A tryptophan in a loop of the target, a bacterial DUF1579 domain-containing protein, marks this site: the starting nanobody surrounds it with residues from its framework and all three CDRs.

Target sequence: MEIMNLSSSLAGHWRGTYRLILNWLPDPDFISDSDLSVKSVANGKFLVLDYDWQHEGASQDGLLLIGNVNKAQELTASWVDSWGMSGKIMNCNGTISQDGYISLLGAYEVPDHPDWGWRTEIHCPTADTLKITMYNISPEGEESLAVDSSYTRVNRTNDELTPEK

Starting nanobody: QVQLQESGGGLVQAGGSLRLSCAASGTTIVNKDSGWYRQAPGKEREFVAAILFDGGTYYADSVKGRFTISRDNAKNTVYLQMNSLKPEDTAVYYCAVPKSTMSSTADLFYWGQGTQVTVSS

Predicted structure:
Amino acid sequence: MEIMNLSSSLAGHWRGTYRLILNWLPDPDFISDSDLSVKSVANGKFLVLDYDWQHEGASQDGLLLIGNVNKAQELTASWVDSWGMSGKIMNCNGTISQDGYISLLGAYEVPDHPDWGWRTEIHCPTADTLKITMYNISPEGEESLAVDSSYTRVNRTNDELTPEK
Amino acid sequence: QVQLQESGGGLVQAGGSLRLSCAASGTTIVNKDSGWYRQAPGKEREFVAAILFDGGTYYADSVKGRFTISRDNAKNTVYLQMNSLKPEDTAVYYCAVPKSTMSSTADLFYWGQGTQVTVSS
């Protein structure tokens, strides 16, 4: 079966929620509004996902660059976020399933500890909905959900909410 | 090398107050989450309080309303003000700081050596 065109499925503007999960707290869920912009760049070879969120009123943002999106092949990616990674870039490798699920696997350093894994999953349950989930992976392979974001596509027509320049 | 050093523990009568301090070196706590945990003899270490880098505070139900976490950025120190102490608050109290903002569990914390709090009836 043919793989779905990532650019046409993902490109556009999205609005929704970003849910950060800190399981070491008694109320672990931190939910904020999030805007996500997805652009096709470098002649369709890459997608750029550019999103914002908030934590306790402080503005946060992140960027995910995904490569090889014009091929039904192994994906590459780089991820940064103002909260996560503390100024370091996470490099990831991944795949896309026949039904359009993107799965990206990276790692991060922990001082005086083996590296931990980090898995990012992206899919569209419908043409106008998009989910991003991220998982912490212990060196032993245990996974726990760390981020759970859900978006609805923003209408691109003559809406009074057009972006300012 | 990150080091966390707790102080301010001791023996106090029920209903009394103590203020614990945790001085950090080798890292700053201004832009980091910090917390307090405690461990009574024969029990697992349990969450007490946290202050996140943006100033949000969180408490275990058993201490809410009696304990207050705060920090002094100039001294690179986090505090736990403990009021209306009860015998069940008797424990070793540990300061904790996540090693990474990616840490979503307590498995990835720096820990202090602990300070004993004993509340007599």

That tryptophan is W24. Nearby, the binder's CDR3 reaches an aromatic pocket lined by target W79, Y108 and W118, and lies along the target loop from V110 to H113. Numbering is sequential along each chain, not by an antibody scheme. All structures and binding effects are model predictions, and experiments might show otherwise. Each design is made from the best so far, called the template.

## Design 1: positions 99 and 102

With K99->R and M102->L, predicted affinity increases, and this design becomes the template. Binder R99 keeps lysine's contacts with target V110 and the P111 backbone, adding packing against H113 and a hydrogen bond to the D112 backbone. Binder L102 occupies the aromatic pocket much as methionine does, though without touching M85. Either substitution could be responsible.

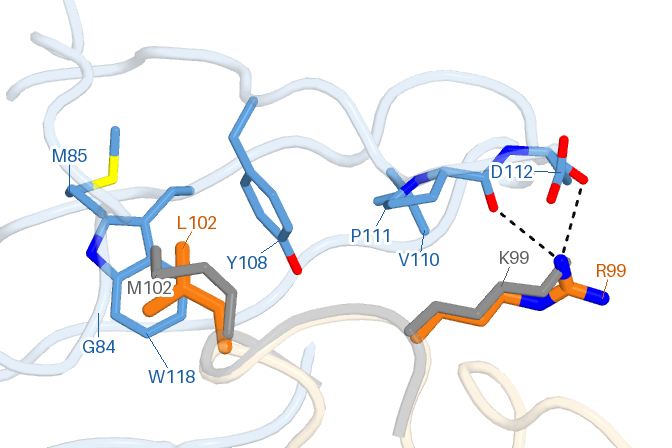
M102->L and K99->R near target Y108, W118, P111 and D112, with old side chains gray, new ones orange and target residues blue. Throughout, dashed lines are the polar contacts of just the one model drawn; the text counts only contacts that most of the models share.

## Design 2: positions 52 and 102

The pair L52->D and L102->R scores far below the template. No reliable complex is predicted, so the new contacts are unknown. Binder L52 normally rests against target W24, F30 and E56, and L102 sits in the pocket; charges probably suit neither largely nonpolar setting.

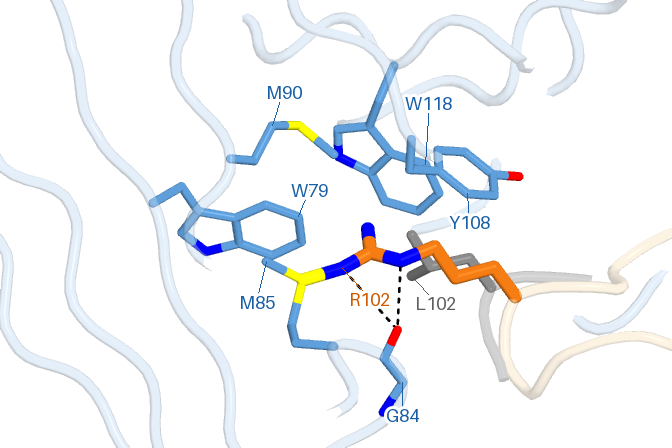
L102->R with target W79, M85, Y108 and W118.

## Design 3: positions 52 and 102

L52->S with L102->P sharply decreases predicted affinity. Again the binder cannot be placed with confidence. Neither residue is charged, so losing the leucines' packing may be enough, and proline also lacks a backbone NH for hydrogen bonding.

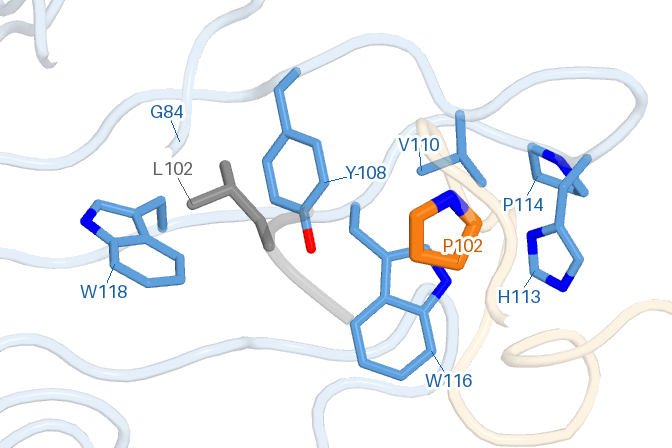
L102->P laid onto the template's pose, near target G84, Y108, W116 and W118.

## Design 4: positions 102 and 105

Combining L102->Q and T105->I gives a design that scores below the template. Glutamine still lies against target Y108 and W118 but leaves W79 and G84, while isoleucine picks up N23. Binder Y37 also loses its hydrogen bond to the target W24 backbone. A polar amide may fill the pocket less well than leucine.

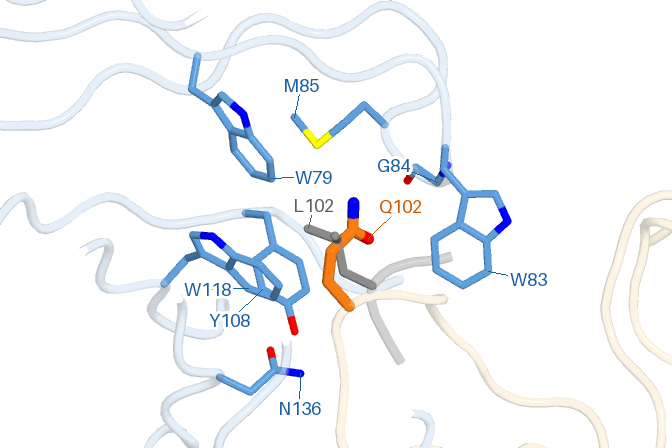
L102->Q among target W79, G84, Y108, W118 and N136.

## Design 5: positions 58 and 103

Predicted affinity decreases steeply with Y58->L and S103->W. Leucine retains tyrosine's contacts with target L25 and F30. Tryptophan presses against target W24, but the backbone hydrogen bond from position 103 disappears, as does binder F47's contact with W24. The added bulk may disturb an already crowded spot.

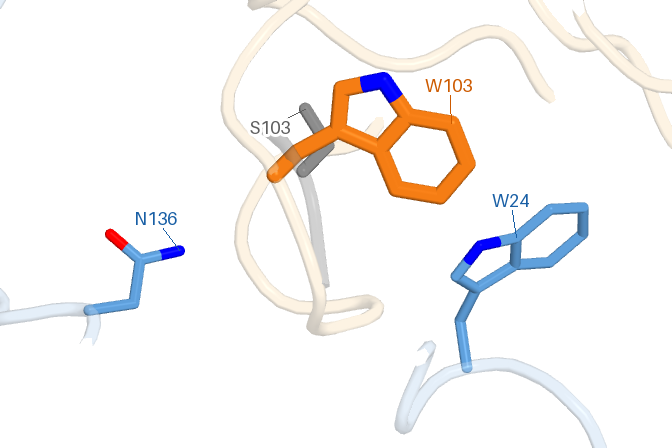
S103->W beside target W24 and N136.

## Design 6: positions 100 and 104

S100->T and S104->G leave predicted affinity essentially unchanged, and the template stays. Threonine gains packing against target Y108 and V110. Glycine gives up the hydrogen bond to target N136 but pairs its backbone with W24 as well as N23. Binder T101 loses hydrogen bonds too, so gains and losses may cancel.

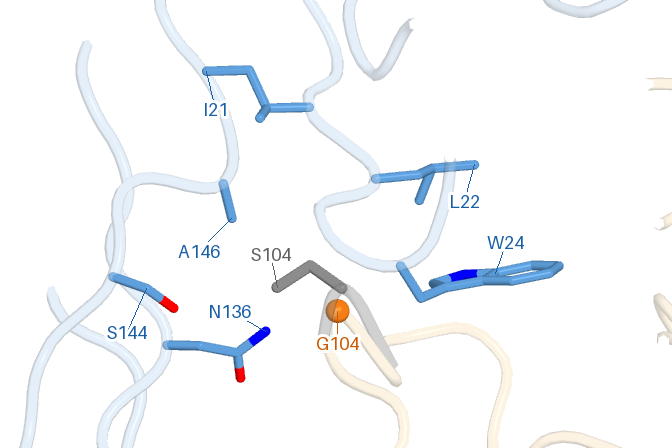
S104->G near target L22, W24 and N136.

## Design 7: position 104

S104->T alone greatly increases predicted affinity and is carried forward. Threonine preserves serine's backbone pairing with target N23 and its hydrogen bond to N136, and now also touches L22 and A146. Its extra methyl group appears to fill a small nonpolar gap at no cost to the polar contacts.

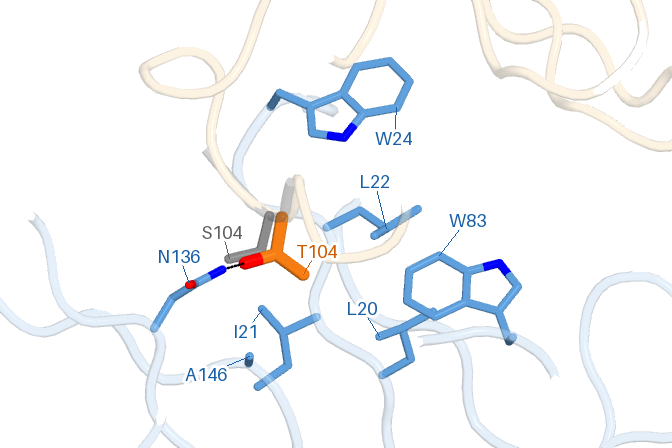
S104->T with target L22, N136 and A146.

## Design 8: positions 99 and 104

A design carrying R99->K and T104->F scores far below the new template. Phenylalanine lies against target N136 and S144, without threonine's hydrogen bonds or its contacts with L22 and A146. Lysine lets go of target D112 and H113. The ring is probably too large for the space threonine fills.

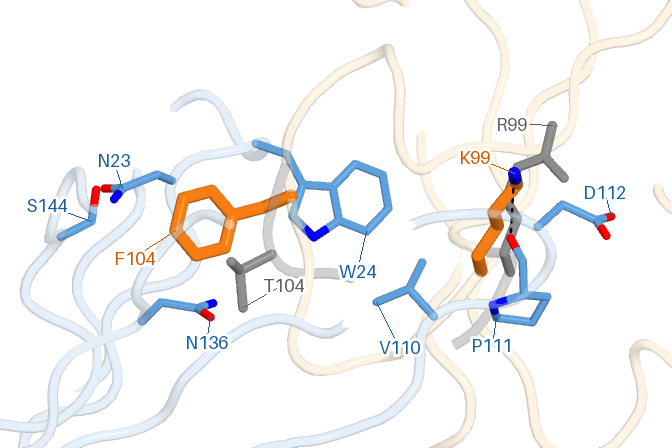
T104->F and R99->K near target N136, S144, P111 and D112, with the old binder laid onto the new pose.

## Design 9: position 110

Y110->R scores about level with the template and is not kept. Tyrosine touches and hydrogen bonds to target D112; arginine forms a salt bridge with it and bonds to the P111 backbone. Binder R99 meanwhile loses its bond to the D112 backbone, which may offset any gain.

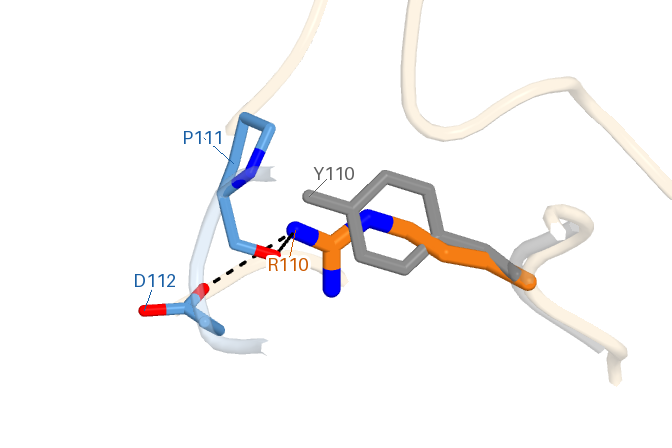
Y110->R beside target P111 and D112.

## Design 10: positions 54, 100 and 101

Together, D54->S, S100->T and T101->G increase predicted affinity, giving a new template. Serine replaces a negative charge near target E56 with a hydrogen bond, plausibly relieving repulsion. Binder T100 gains contact with target V110 and P111. Glycine gives up hydrogen bonds to target G84 and S86, while binder T104 now reaches W83. The individual contributions cannot be separated.

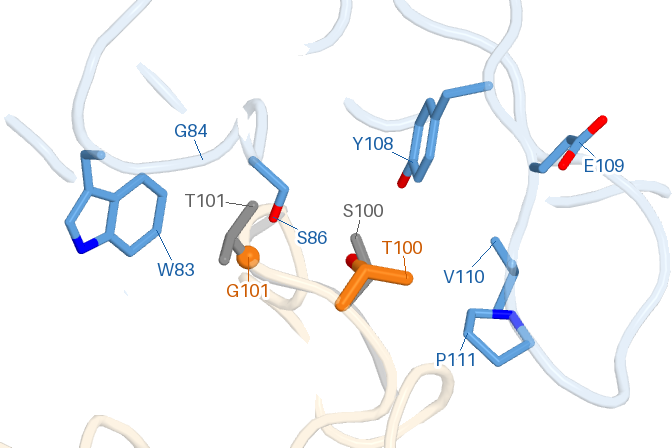
T101->G and S100->T near target G84, S86, V110 and P111.

## Design 11: positions 100 and 108

T100->P plus L108->D brings a large decrease in predicted affinity. Both positions lose target V110: proline shifts to Y108 and W116, and aspartate keeps only W116. Binder R99 also loses its hydrogen bonds to the target loop. A stiffer backbone and a charge on a nonpolar surface could each unseat CDR3.

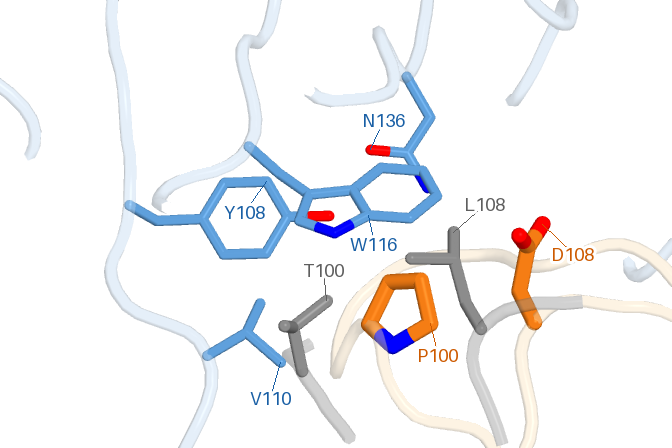
T100->P and L108->D near target Y108, V110 and W116, with the old binder laid onto the new pose.

## Design 12: positions 104, 105 and 109

With T104->M, T105->V and F109->L, the design scores far below the template. Methionine extends to target W118 but loses the hydrogen bond to N136. Valine still meets target W116, and leucine still meets W24, though with no aromatic ring to offer. The missing hydrogen bond or ring may outweigh the extra packing.

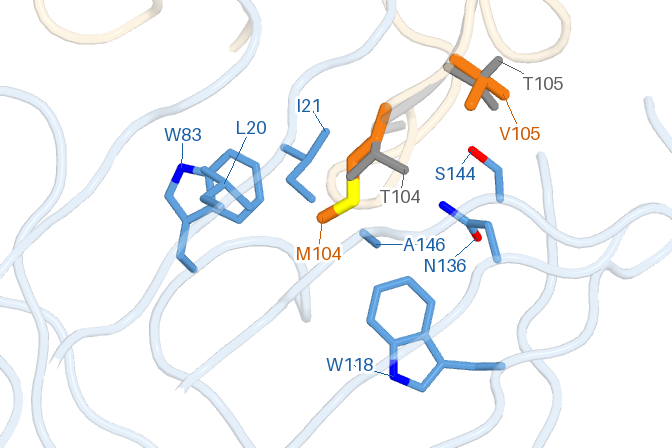
T104->M and T105->V with target W83, W118, N136 and A146.

## Design 13: position 102

On its own, L102->P decreases predicted affinity. Leucine contacts target W79, G84, M85, Y108 and W118 and bonds through its backbone to N136, whereas proline touches only W83. Binder T104 also slips off L22. This suggests that occupying the pocket matters and helps seat neighbouring residues.

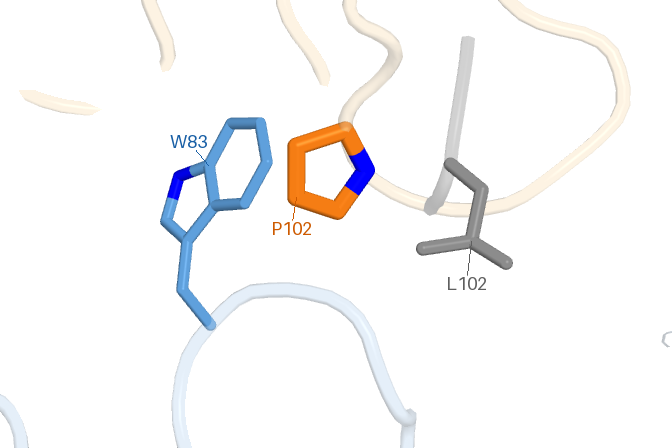
L102->P beside target W83, with the old binder laid onto the new pose.

## Design 14: positions 54, 101 and 108

The combination S54->G, G101->Y and L108->V scores below the template. Glycine drops serine's hydrogen bond to target E56, although the backbone of binder G56 supplies another. Tyrosine adds contact with target S86, and valine keeps W116 but falls short of V110. Trimming the two side chains may cost more than tyrosine returns.

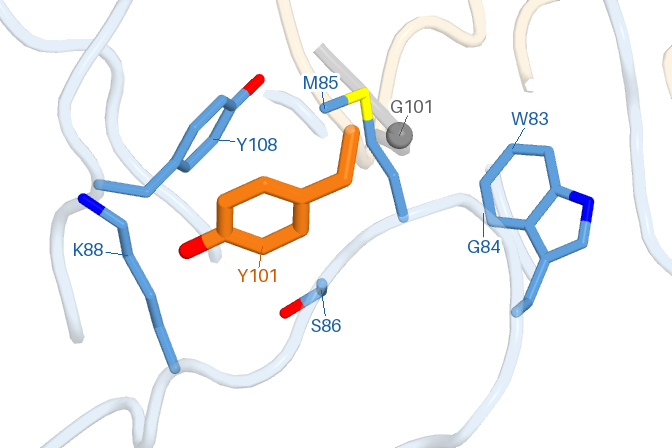
G101->Y near target W83, G84 and S86.

## Design 15: positions 56, 99 and 102

Predicted affinity decreases greatly with G56->V, R99->Y and L102->R. Valine gains contact with target E56, and tyrosine trades bonds to the P111 and D112 backbones for one to H113. Binder R102 leaves the pocket and touches only W83, consistent with that pocket disfavoring charge, though its share of the loss is unknown.

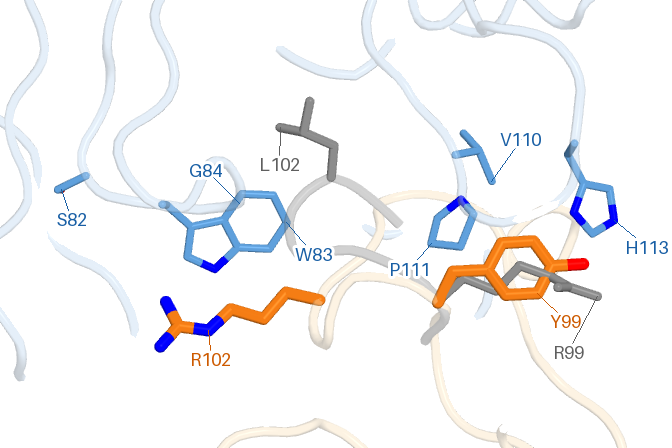
L102->R and R99->Y near target W83, V110 and H113, with the old binder laid onto the new pose.

## Design 16: positions 99, 101 and 106

R99->V, G101->V and A106->F put the design far below the template. Binder V99 touches target V110 and P111 but lacks arginine's hydrogen bonds, and F106, like alanine, only grazes W24. Binder V101 meets G84, while L102 loses M85 and T104 loses W83, hinting that this stretch of CDR3 is displaced.

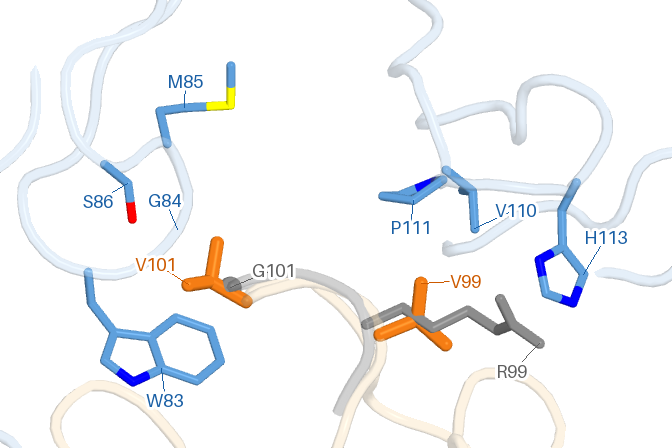
R99->V and G101->V with target W83, G84, V110 and P111.

## Design 17: positions 56 and 59

Predicted affinity holds steady with G56->R and Y59->R, and neither is kept. Binder R56 forms a salt bridge with target E56, which glycine hardly reaches, while position 59 goes from marginal contact to nothing persistent. Binder S103 loses its backbone bond to W24. That loss, or competition from water, may offset the bridge.

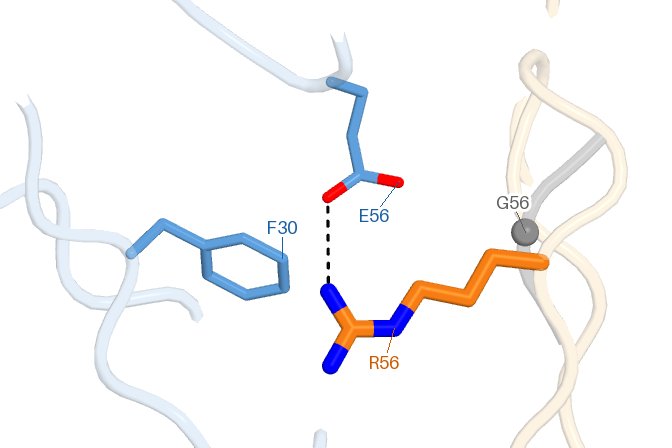
G56->R beside target F30 and E56.

## Design 18: position 99

R99->K scores about the same as the template, which stays in place. Lysine retains only target V110, and binder Y110 loses hold of D112. These contact losses do not explain the level outcome. The result hints that M102->L matters more in design 1, although the background has since changed.

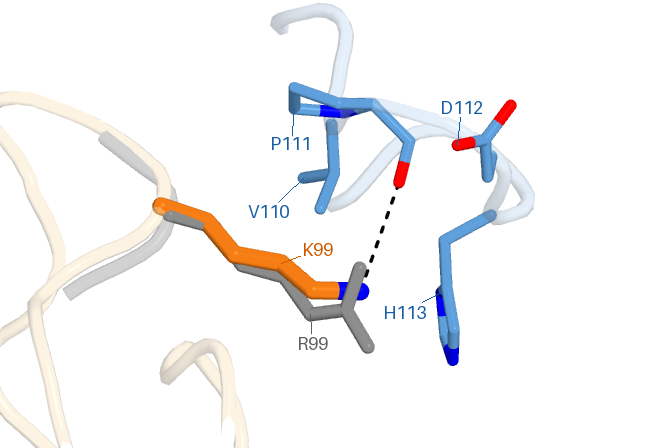
R99->K with target V110, P111, D112 and H113.

## The resulting nanobody and its site

Design 10 is the best overall and scores far above the starting nanobody. It carries D54->S, K99->R, S100->T, T101->G, M102->L and S104->T.

Final sequence: QVQLQESGGGLVQAGGSLRLSCAASGTTIVNKDSGWYRQAPGKEREFVAAILFSGGTYYADSVKGRFTISRDNAKNTVYLQMNSLKPEDTAVYYCAVPRTGLSTTADLFYWGQGTQVTVSS

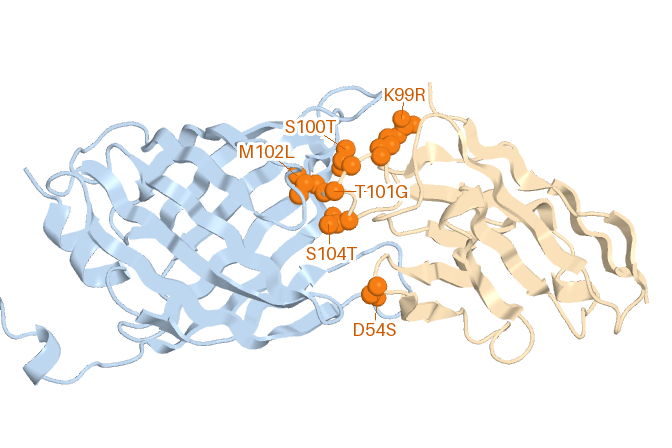
The whole final complex, with the target pale blue, the binder pale orange and side chains that differ from the start as orange spheres.

The predictions favor a CDR3 anchored at binder positions 102 and 104. Leucine suits 102, filling the aromatic pocket while its backbone bonds to target N136. Position 104 favors threonine, the clearest single gain, which combines a hydrogen bond to N136 with compact packing against L22 and A146.

Around target W24, the best design retains binder F47, A50, L52 and F109, with a small serine at 103. It also keeps L108 against target V110 and W116, and places a neutral hydrogen bond donor at 54, opposite E56. These preferences are less certain, since the positions are either unchanged or altered only in combination. Arginine and lysine serve about equally at binder position 99, and new salt bridges to target D112 or E56 bring no evident predicted gain.

The predictions argue against proline at binder position 102 and, from combined substitutions, against polar or charged side chains at 52, 102 and 108 and bulky ones at 103 and 104. They favor closely fitting nonpolar contacts that leave the hydrogen bonds to target N23 and N136 intact.